# Mutating a minibinder against a RimI-like acetylase

The target is the ribosomal protein S18 acetylase RimI-like enzyme from Brucellaceae.

Target sequence: MIIYRTAKSLDAAKLAALSIEVWLHTYAKAGISTVFADYVLQRFTLQYFDQLIADGAKQIIVAEQDGHLLGYIAIDYHAALPESLHALTTAAEISTLYVRARHAGSGIGSALMQQAREAVKAQDIGHIWLSVLHDNHPALHFYRQQGFQRQGSIWFELPGERHENYVLIQPTLPA

Starting binder: MSGMTFAEVMRYYKRRLVKVENKAELEELAKELGEALAEVEKRGMSEAEKRRAYYLMEQILQTLNAYN

Structure prediction before any mutation:
Amino acid sequence: MIIYRTAKSLDAAKLAALSIEVWLHTYAKAGISTVFADYVLQRFTLQYFDQLIADGAKQIIVAEQDGHLLGYIAIDYHAALPESLHALTTAAEISTLYVRARHAGSGIGSALMQQAREAVKAQDIGHIWLSVLHDNHPALHFYRQQGFQRQGSIWFELPGERHENYVLIQPTLPA
Amino acid sequence: MSGMTFAEVMRYYKRRLVKVENKAELEELAKELGEALAEVEKRGMSEAEKRRAYYLMEQILQTLNAYN
């Protein structure tokens, strides 16, 4: 009896805790180092999620069972569009998808993506998009199987290095 | 891979990422990357290096969660 709903302000602390759990479960297998502790406590704060929930240009959809959060997906309705998508009037970005590892394989991730497509469609926005590091081959394969197609790249620079991300897009409406 | 520089760690794991074929391999890659970065951090990481590391880690994490 998993339900999917838009996050409320009372969810902010649970979202922060869930995000920290997901991140540390993945990377802190041998224990919690200073670099991991500092990152998660700086990134996943109550204030961060309060601001996201209150932002009318964004939406968080949660998977909930018996009042407990199991996962979430974040949508940015006003994300700056990559140049390769400028022929589109609007498209919504999927910025985050987290599911607790202990609930992996329950179909929650796919259900959250479907909820995001439906929410975006309900706004009369015809596409969703996301970007993936070009080296992230398993993500490219996964999203292709989910009906995403590559449409261009975005480039950004970090000190000493330039990154190419592929832009992946999927319609929310039938052709 | 005791003694690897930050740049060597990042290059090695980006190359492994290209070759990942399933969730279990990605989980093992994530575990090893986390351990390697913790070792590099003992010798000090700049803020720029931390941002690059966190970006790669987030890319891998999003992929693992998409499998979920």

All structures and outcomes here were computed, and no affinity was measured.

## Y55F

Binder Tyr55, in helix 3, lay against target Leu133 and Phe156 and hydrogen-bonded to Asn165. Y55F was predicted to be neutral, so the starting design remained the template, the best design so far. Phe lost the hydrogen bond and met target Phe156, Leu158 and His163, suggesting the hydroxyl was dispensable.

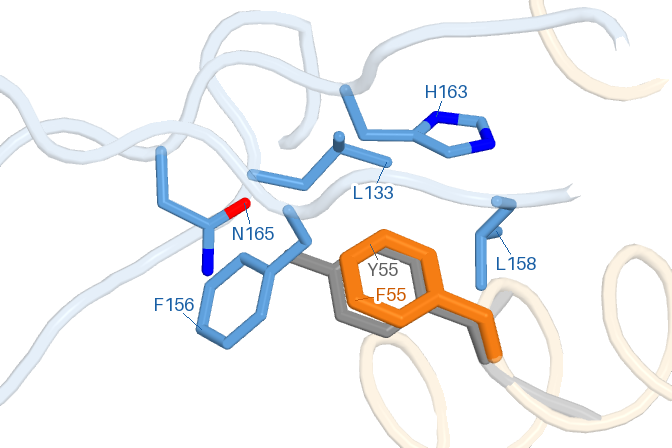
Y55F near target Leu133, Phe156, Leu158, His163 and Asn165, with the old side chain gray, the new one orange and the target blue. In every panel, a dashed line is a polar contact in that particular model; the text counts only contacts that most of the models share.

## E41V+R51E+E58I+N68T

Binder Glu41 touched target Val35, Arg51 grazed Pro159, Glu58 bonded to Arg43 and Tyr98, and the terminal Asn68 met Val99 and Ala104. Modelled against the target, this mutant showed a large loss in affinity and was dropped. Val41 and Thr68 kept their partners, but Glu51 had none, and Ile58 gave up a salt bridge and a hydrogen bond. Those polar losses may have contributed, though no mutation was isolated.

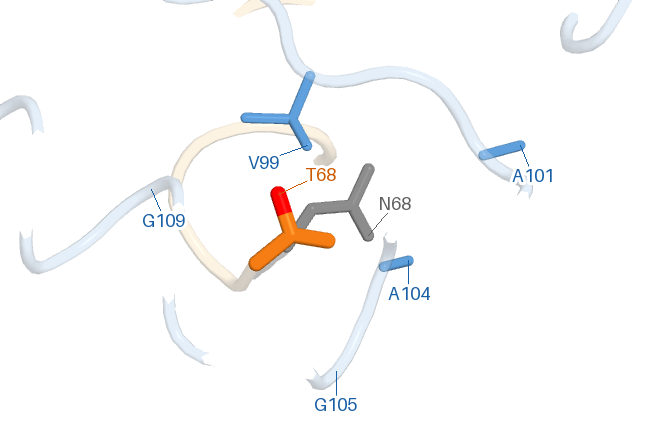
N68T near target Val99, Ala101, Ala104, Gly105 and Gly109.

## I60V

Binder Ile60, in helix 3, only brushed target Tyr27 and Asn136. My read of the prediction: probably a loss in affinity, so Ile stayed. Val reached only Tyr27. The missing methyl may have left a gap, but such light contacts explain little.

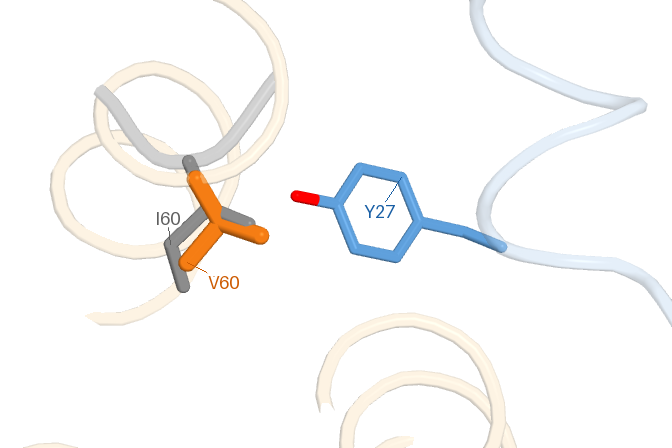
I60V beside target Tyr27.

## T63Q

Binder Thr63, in helix 3, hydrogen-bonded to target Asn136 and touched Pro138 and Ala139. T63Q yielded a looser binder in the model and was discarded. Gln kept those contacts, but binder Leu17 lost its hold on target Asp135, Asn136 and Pro138. The longer polar side chain may have crowded it without adding much nonpolar contact.

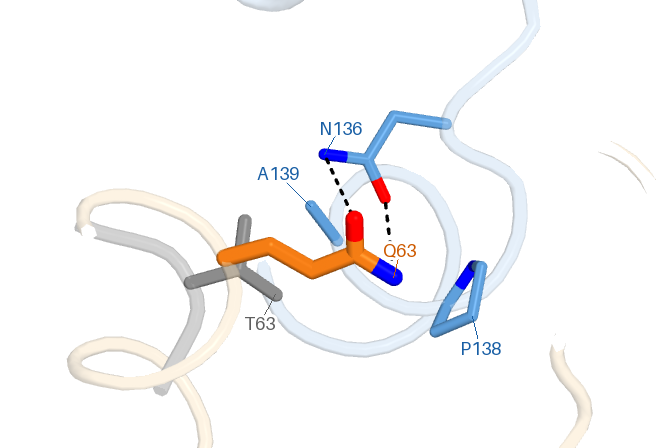
T63Q with target Asn136, Pro138 and Ala139.

## Y55F+M57L+T63W

Along binder helix 3, Tyr55 faced target Leu133, Phe156 and Asn165, Met57 sat among Trp23, Tyr27 and Phe36, and Thr63 bonded to Asn136. The combination boosted predicted binding and became the template.

Phe55 added target Leu158 and His163, and Leu57 kept Met's partners. Trp63 lost the hydrogen bond but spread across target Asn136, Pro138, Ala139 and Phe142. Since Y55F alone was neutral, the gain plausibly came from Leu57, Trp63's broad ring, or the mutations acting together.

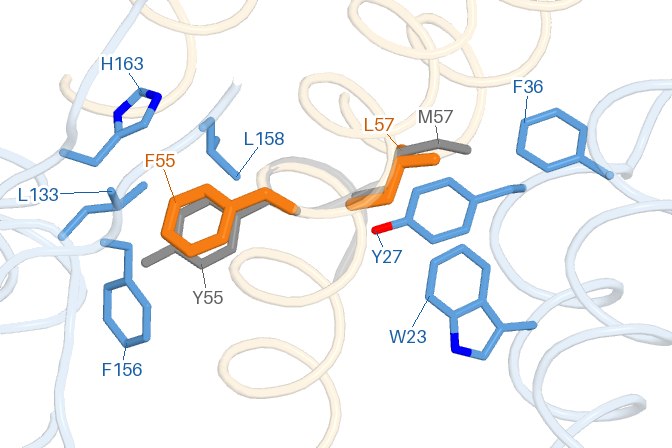
Y55F and M57L with target Trp23, Tyr27, Phe36, Leu133, Phe156, Leu158 and His163.

## K31Q+Y54L+F55T+Y67W

Binder Lys31 touched target Lys29, Tyr54 met Val35 and Tyr39, Phe55 covered the patch around Phe156, and Tyr67 leaned on Phe142. The model expected binding to fall sharply, and the template stood. Gln31 and Trp67 kept their partners, while Leu54 traded target Val35 for Trp23. Thr55 retained only Phe156, making the lost ring a reasonable but unproven suspect.

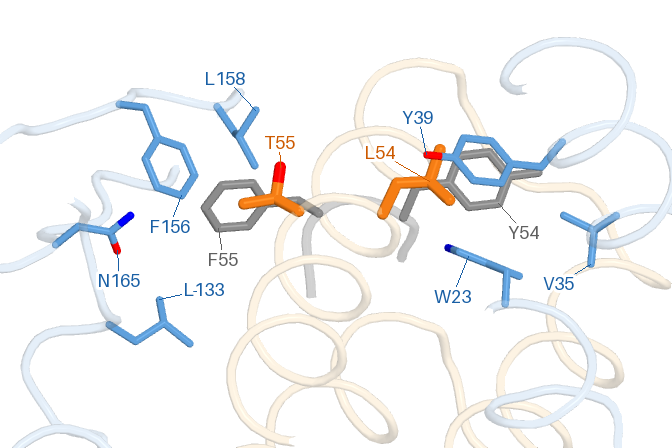
F55T and Y54L with target Trp23, Val35, Tyr39, Leu133, Phe156, Leu158 and Asn165.

## L17F

Binder Leu17, in helix 1, rested on target Asn136. L17F was predicted to be strongly detrimental and was rejected. Phe additionally reached target Leu133, while binder Glu58 lost its hydrogen bond to target Tyr98. The ring may have shifted the fit, but the contacts don't explain so large a drop.

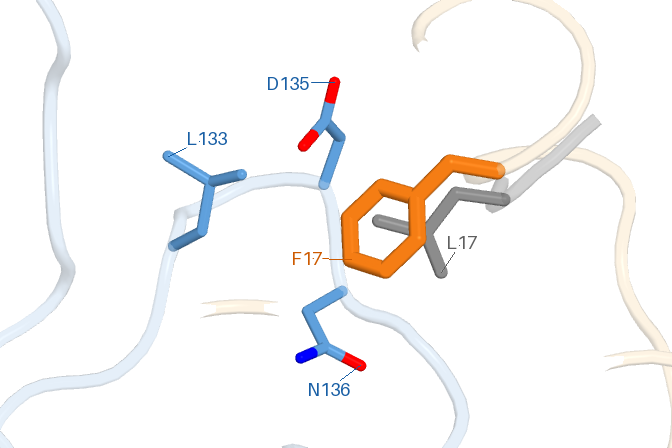
L17F near target Leu133, Asp135 and Asn136.

## L37M+R52F+L57I+L61D

Binder Leu37 grazed target Val35, and Arg52 formed a salt bridge with Glu161. Leu57 and Leu61 shared the hydrophobic surface around target Trp23 and Tyr27. The computed result was a large loss in affinity, leaving the template unchanged. No reliable binding arrangement emerged. Burying Asp61's charge among aromatics would likely be costly, as might losing the salt bridge.

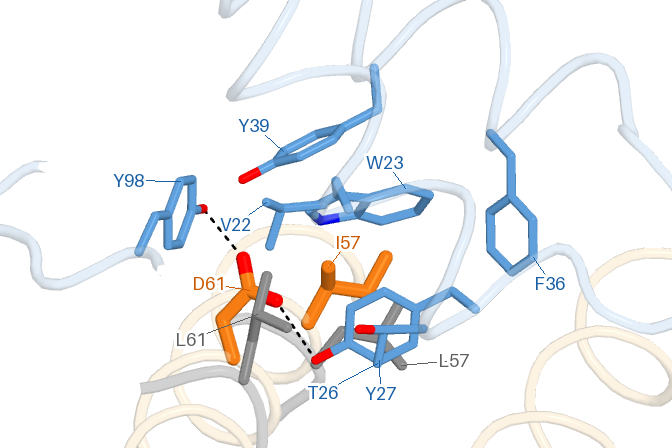
L61D and L57I with target Val22, Trp23, Thr26, Tyr27, Phe36, Tyr39 and Tyr98.

## A30M+E35Q+Q59T

In binder helix 2, Ala30 touched target Tyr27 and Glu35 touched target Ala30. Binder Gln59 lay on target Leu133 and hydrogen-bonded to Asn165. Going by the model, this was probably a major loss in affinity, so none was kept. The binder could not be placed with confidence. Met30 may have been too bulky, or Thr59 too short to reach its partner.

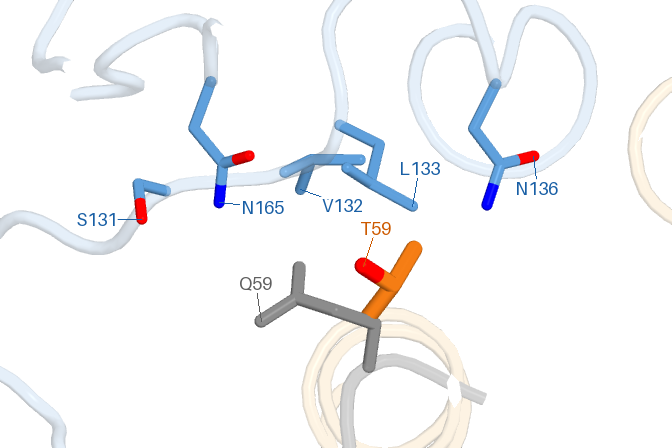
Q59T, overlaid on the template's pose, near target Ser131, Val132, Leu133, Asn136 and Asn165.

## E58R

Binder Glu58, in helix 3, formed a salt bridge with target Arg43 and hydrogen bonds with Trp23 and Tyr98. E58R yielded a predicted binder equivalent to the template, so Glu stayed. Arg sat against target Trp23 and hydrogen-bonded to Tyr39, despite the like charge of nearby Arg43. Apparently the salt bridge was replaceable by other polar contacts.

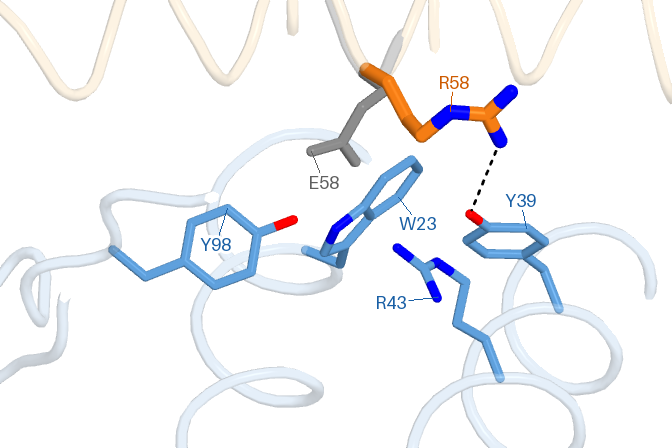
E58R among target Trp23, Tyr39, Arg43 and Tyr98.

## Y12K+L17F+L57M+W63T

Binder Tyr12 had no lasting target contact, Leu17 touched target Asn136, Leu57 sat by Trp23, Tyr27 and Phe36, and Trp63 spanned Asn136 to Phe142. These mutations greatly reduced predicted binding and were dropped. Met57 kept the same partners, and Thr63 regained its hydrogen bond but lost target Phe142. L17F had been very damaging alone, so this said little about the two reversions.

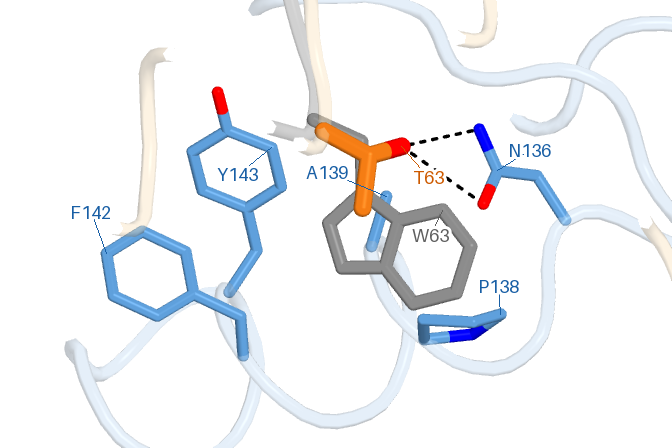
W63T with target Asn136, Pro138, Ala139, Phe142 and Tyr143.

## Q59L

Binder Gln59, midway along helix 3, touched target Leu133 and hydrogen-bonded to Asn165. For Q59L, the model expected binding to fall steeply, and Gln was retained. Leu still met Leu133 but could not make the hydrogen bond, and binder Leu57 lost target Phe36. This site seemed to need a long polar side chain, consistent with the earlier Thr mutant.

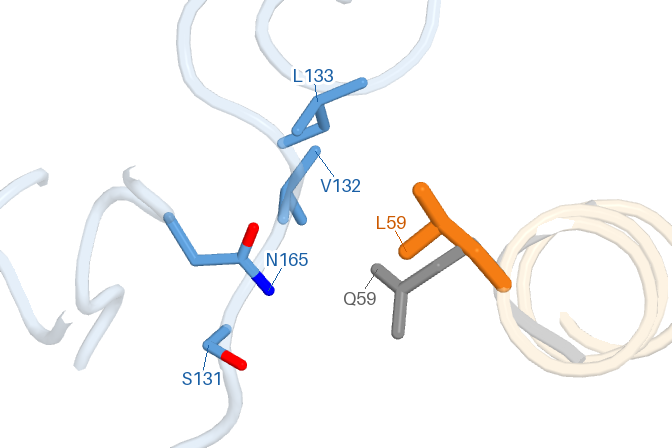
Q59L near target Ser131, Val132, Leu133 and Asn165.

## K31E

Binder Lys31, in helix 2, lay against target Lys29. K31E was predicted to be beneficial and became the new template. Glu touched the same residue, with no salt bridge seen. Replacing a repulsive pair of positive charges with opposite ones was the likely reason.

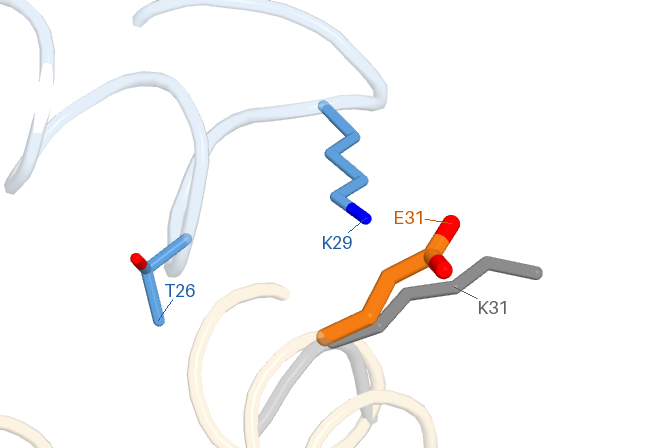
K31E near target Thr26 and Lys29.

## L17F+V20A+Y54E

Binder Leu17 met target Asn136, Val20 brushed Pro138, and Tyr54 touched Val35 and Tyr39 while hydrogen-bonding to Val35's backbone. This mutant showed a large predicted loss in affinity and was set aside. It had no dependable modelled pose. L17F could have accounted for the loss, leaving the other two mutations unresolved.

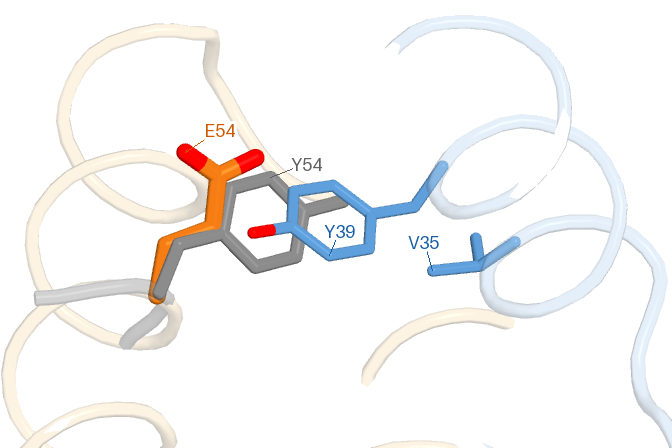
Y54E beside target Val35 and Tyr39.

## V18I+R51A+Y54G+L61I

Binder Val18 skimmed target Asp135, Asn136 and Pro138, and Arg51 touched Pro159. Tyr54 engaged target Val35 and Tyr39, while Leu61 met Val22, Trp23, Thr26, Tyr27 and Tyr98. My read of this prediction: probably a gain in affinity, and all four entered the template.

Ile18 and Ala51 kept their partners, Gly54 merely grazed target Tyr39, and Ile61 lost only Tyr98. Binder Glu58 switched its hydrogen bonding to target Tyr39, and Gln59 gained a bond to target Leu133's backbone. Removing the Tyr54 ring may have let helix 3 settle differently, but no single mutation could be credited.

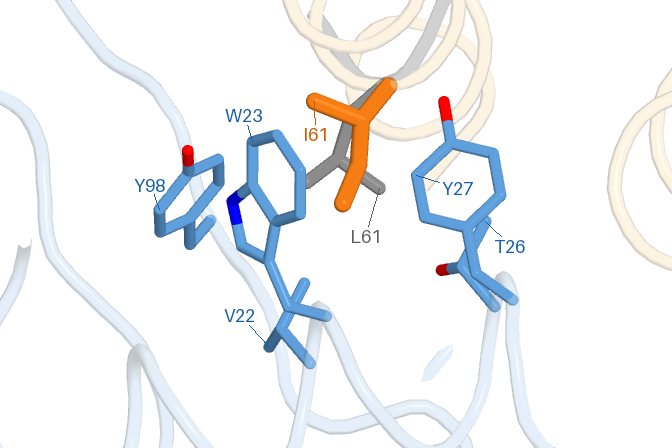
L61I with target Val22, Trp23, Thr26, Tyr27 and Tyr98.

## K19Y

Binder Lys19, at the end of helix 1, made only glancing contact with target Pro138. K19Y yielded a binder predicted to match the template, so Lys stayed. Tyr was just as peripheral, which probably explained the tolerance.

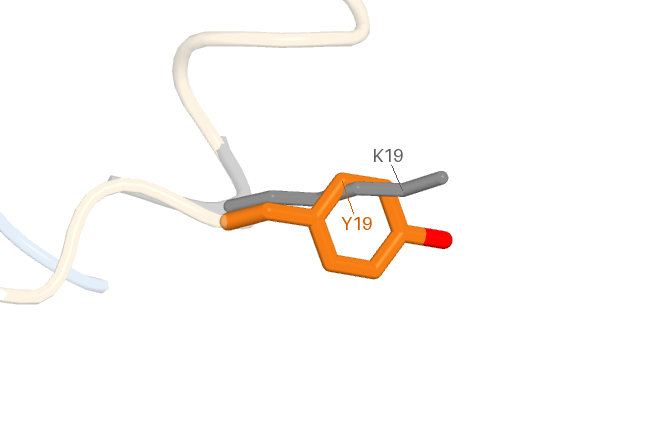
K19Y, with no target residue close enough to draw.

## I18S+G34A+L37P+M45I

All four binder residues made light contacts: Ile18 near target Asn136, Gly34 with Tyr27 and Phe36, Leu37 with Val35 and Phe36, and Met45 with Val35. The mutations sharply reduced predicted binding and were not kept. The model found no convincing placement. Pro37 may have disrupted helix 2, since proline cannot donate a backbone hydrogen bond.

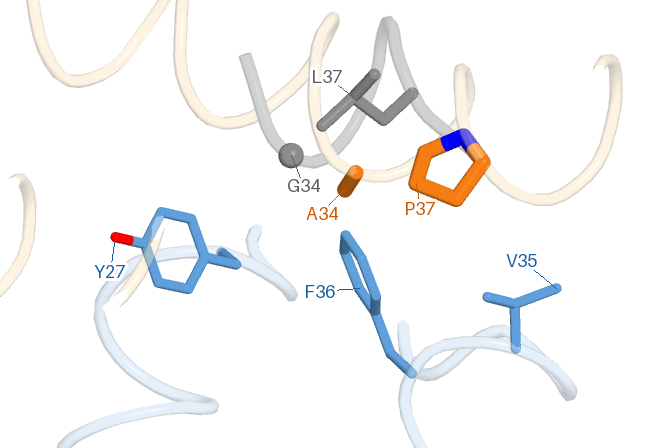
G34A and L37P near target Tyr27, Val35 and Phe36.

## The final design and what the target favored

The best design carried V18I+K31E+R51A+Y54G+Y55F+M57L+L61I+T63W. It was predicted to bind far better than the start, with a confidently modelled interface.

Final binder: MSGMTFAEVMRYYKRRLIKVENKAELEELAEELGEALAEVEKRGMSEAEKARAGFLLEQIIQWLNAYN

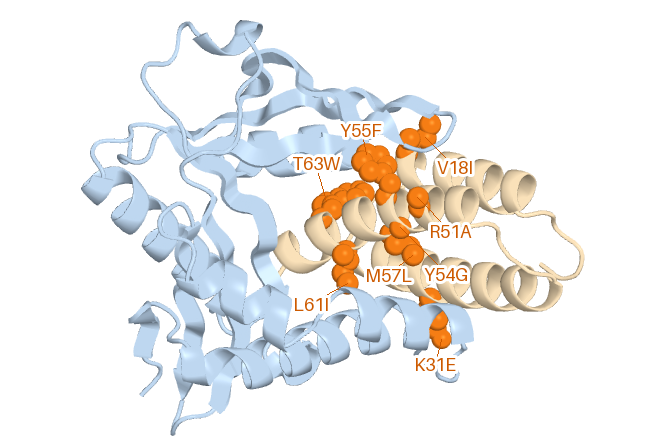
The final complex, with the target pale blue, the binder pale orange and side chains changed from the start as orange spheres.

Binder helix 3 carried most of the interface. The predictions favored an aromatic at 55 against target Phe156, hydrophobic residues at 57 and 61 against target Trp23 and Tyr27, and Trp at 63 reaching target Phe142, although the gains there came only in combinations.

Single mutations supported Gln at binder position 59 for hydrogen bonding, Glu at 31 opposite target Lys29, Ile at 60 and Leu at 17. The final design also kept Arg52 paired with target Glu161. Binder position 58 accepted either Glu or Arg, 19 tolerated Tyr, and 54 needed no ring in the final setting.

The predictions argued against Phe17, Leu59, Val60 and Gln63 in the binder. With less certainty, since these appeared only alongside other mutations, they also disfavored a small residue at 55, a charge at 61 and proline within helix 2.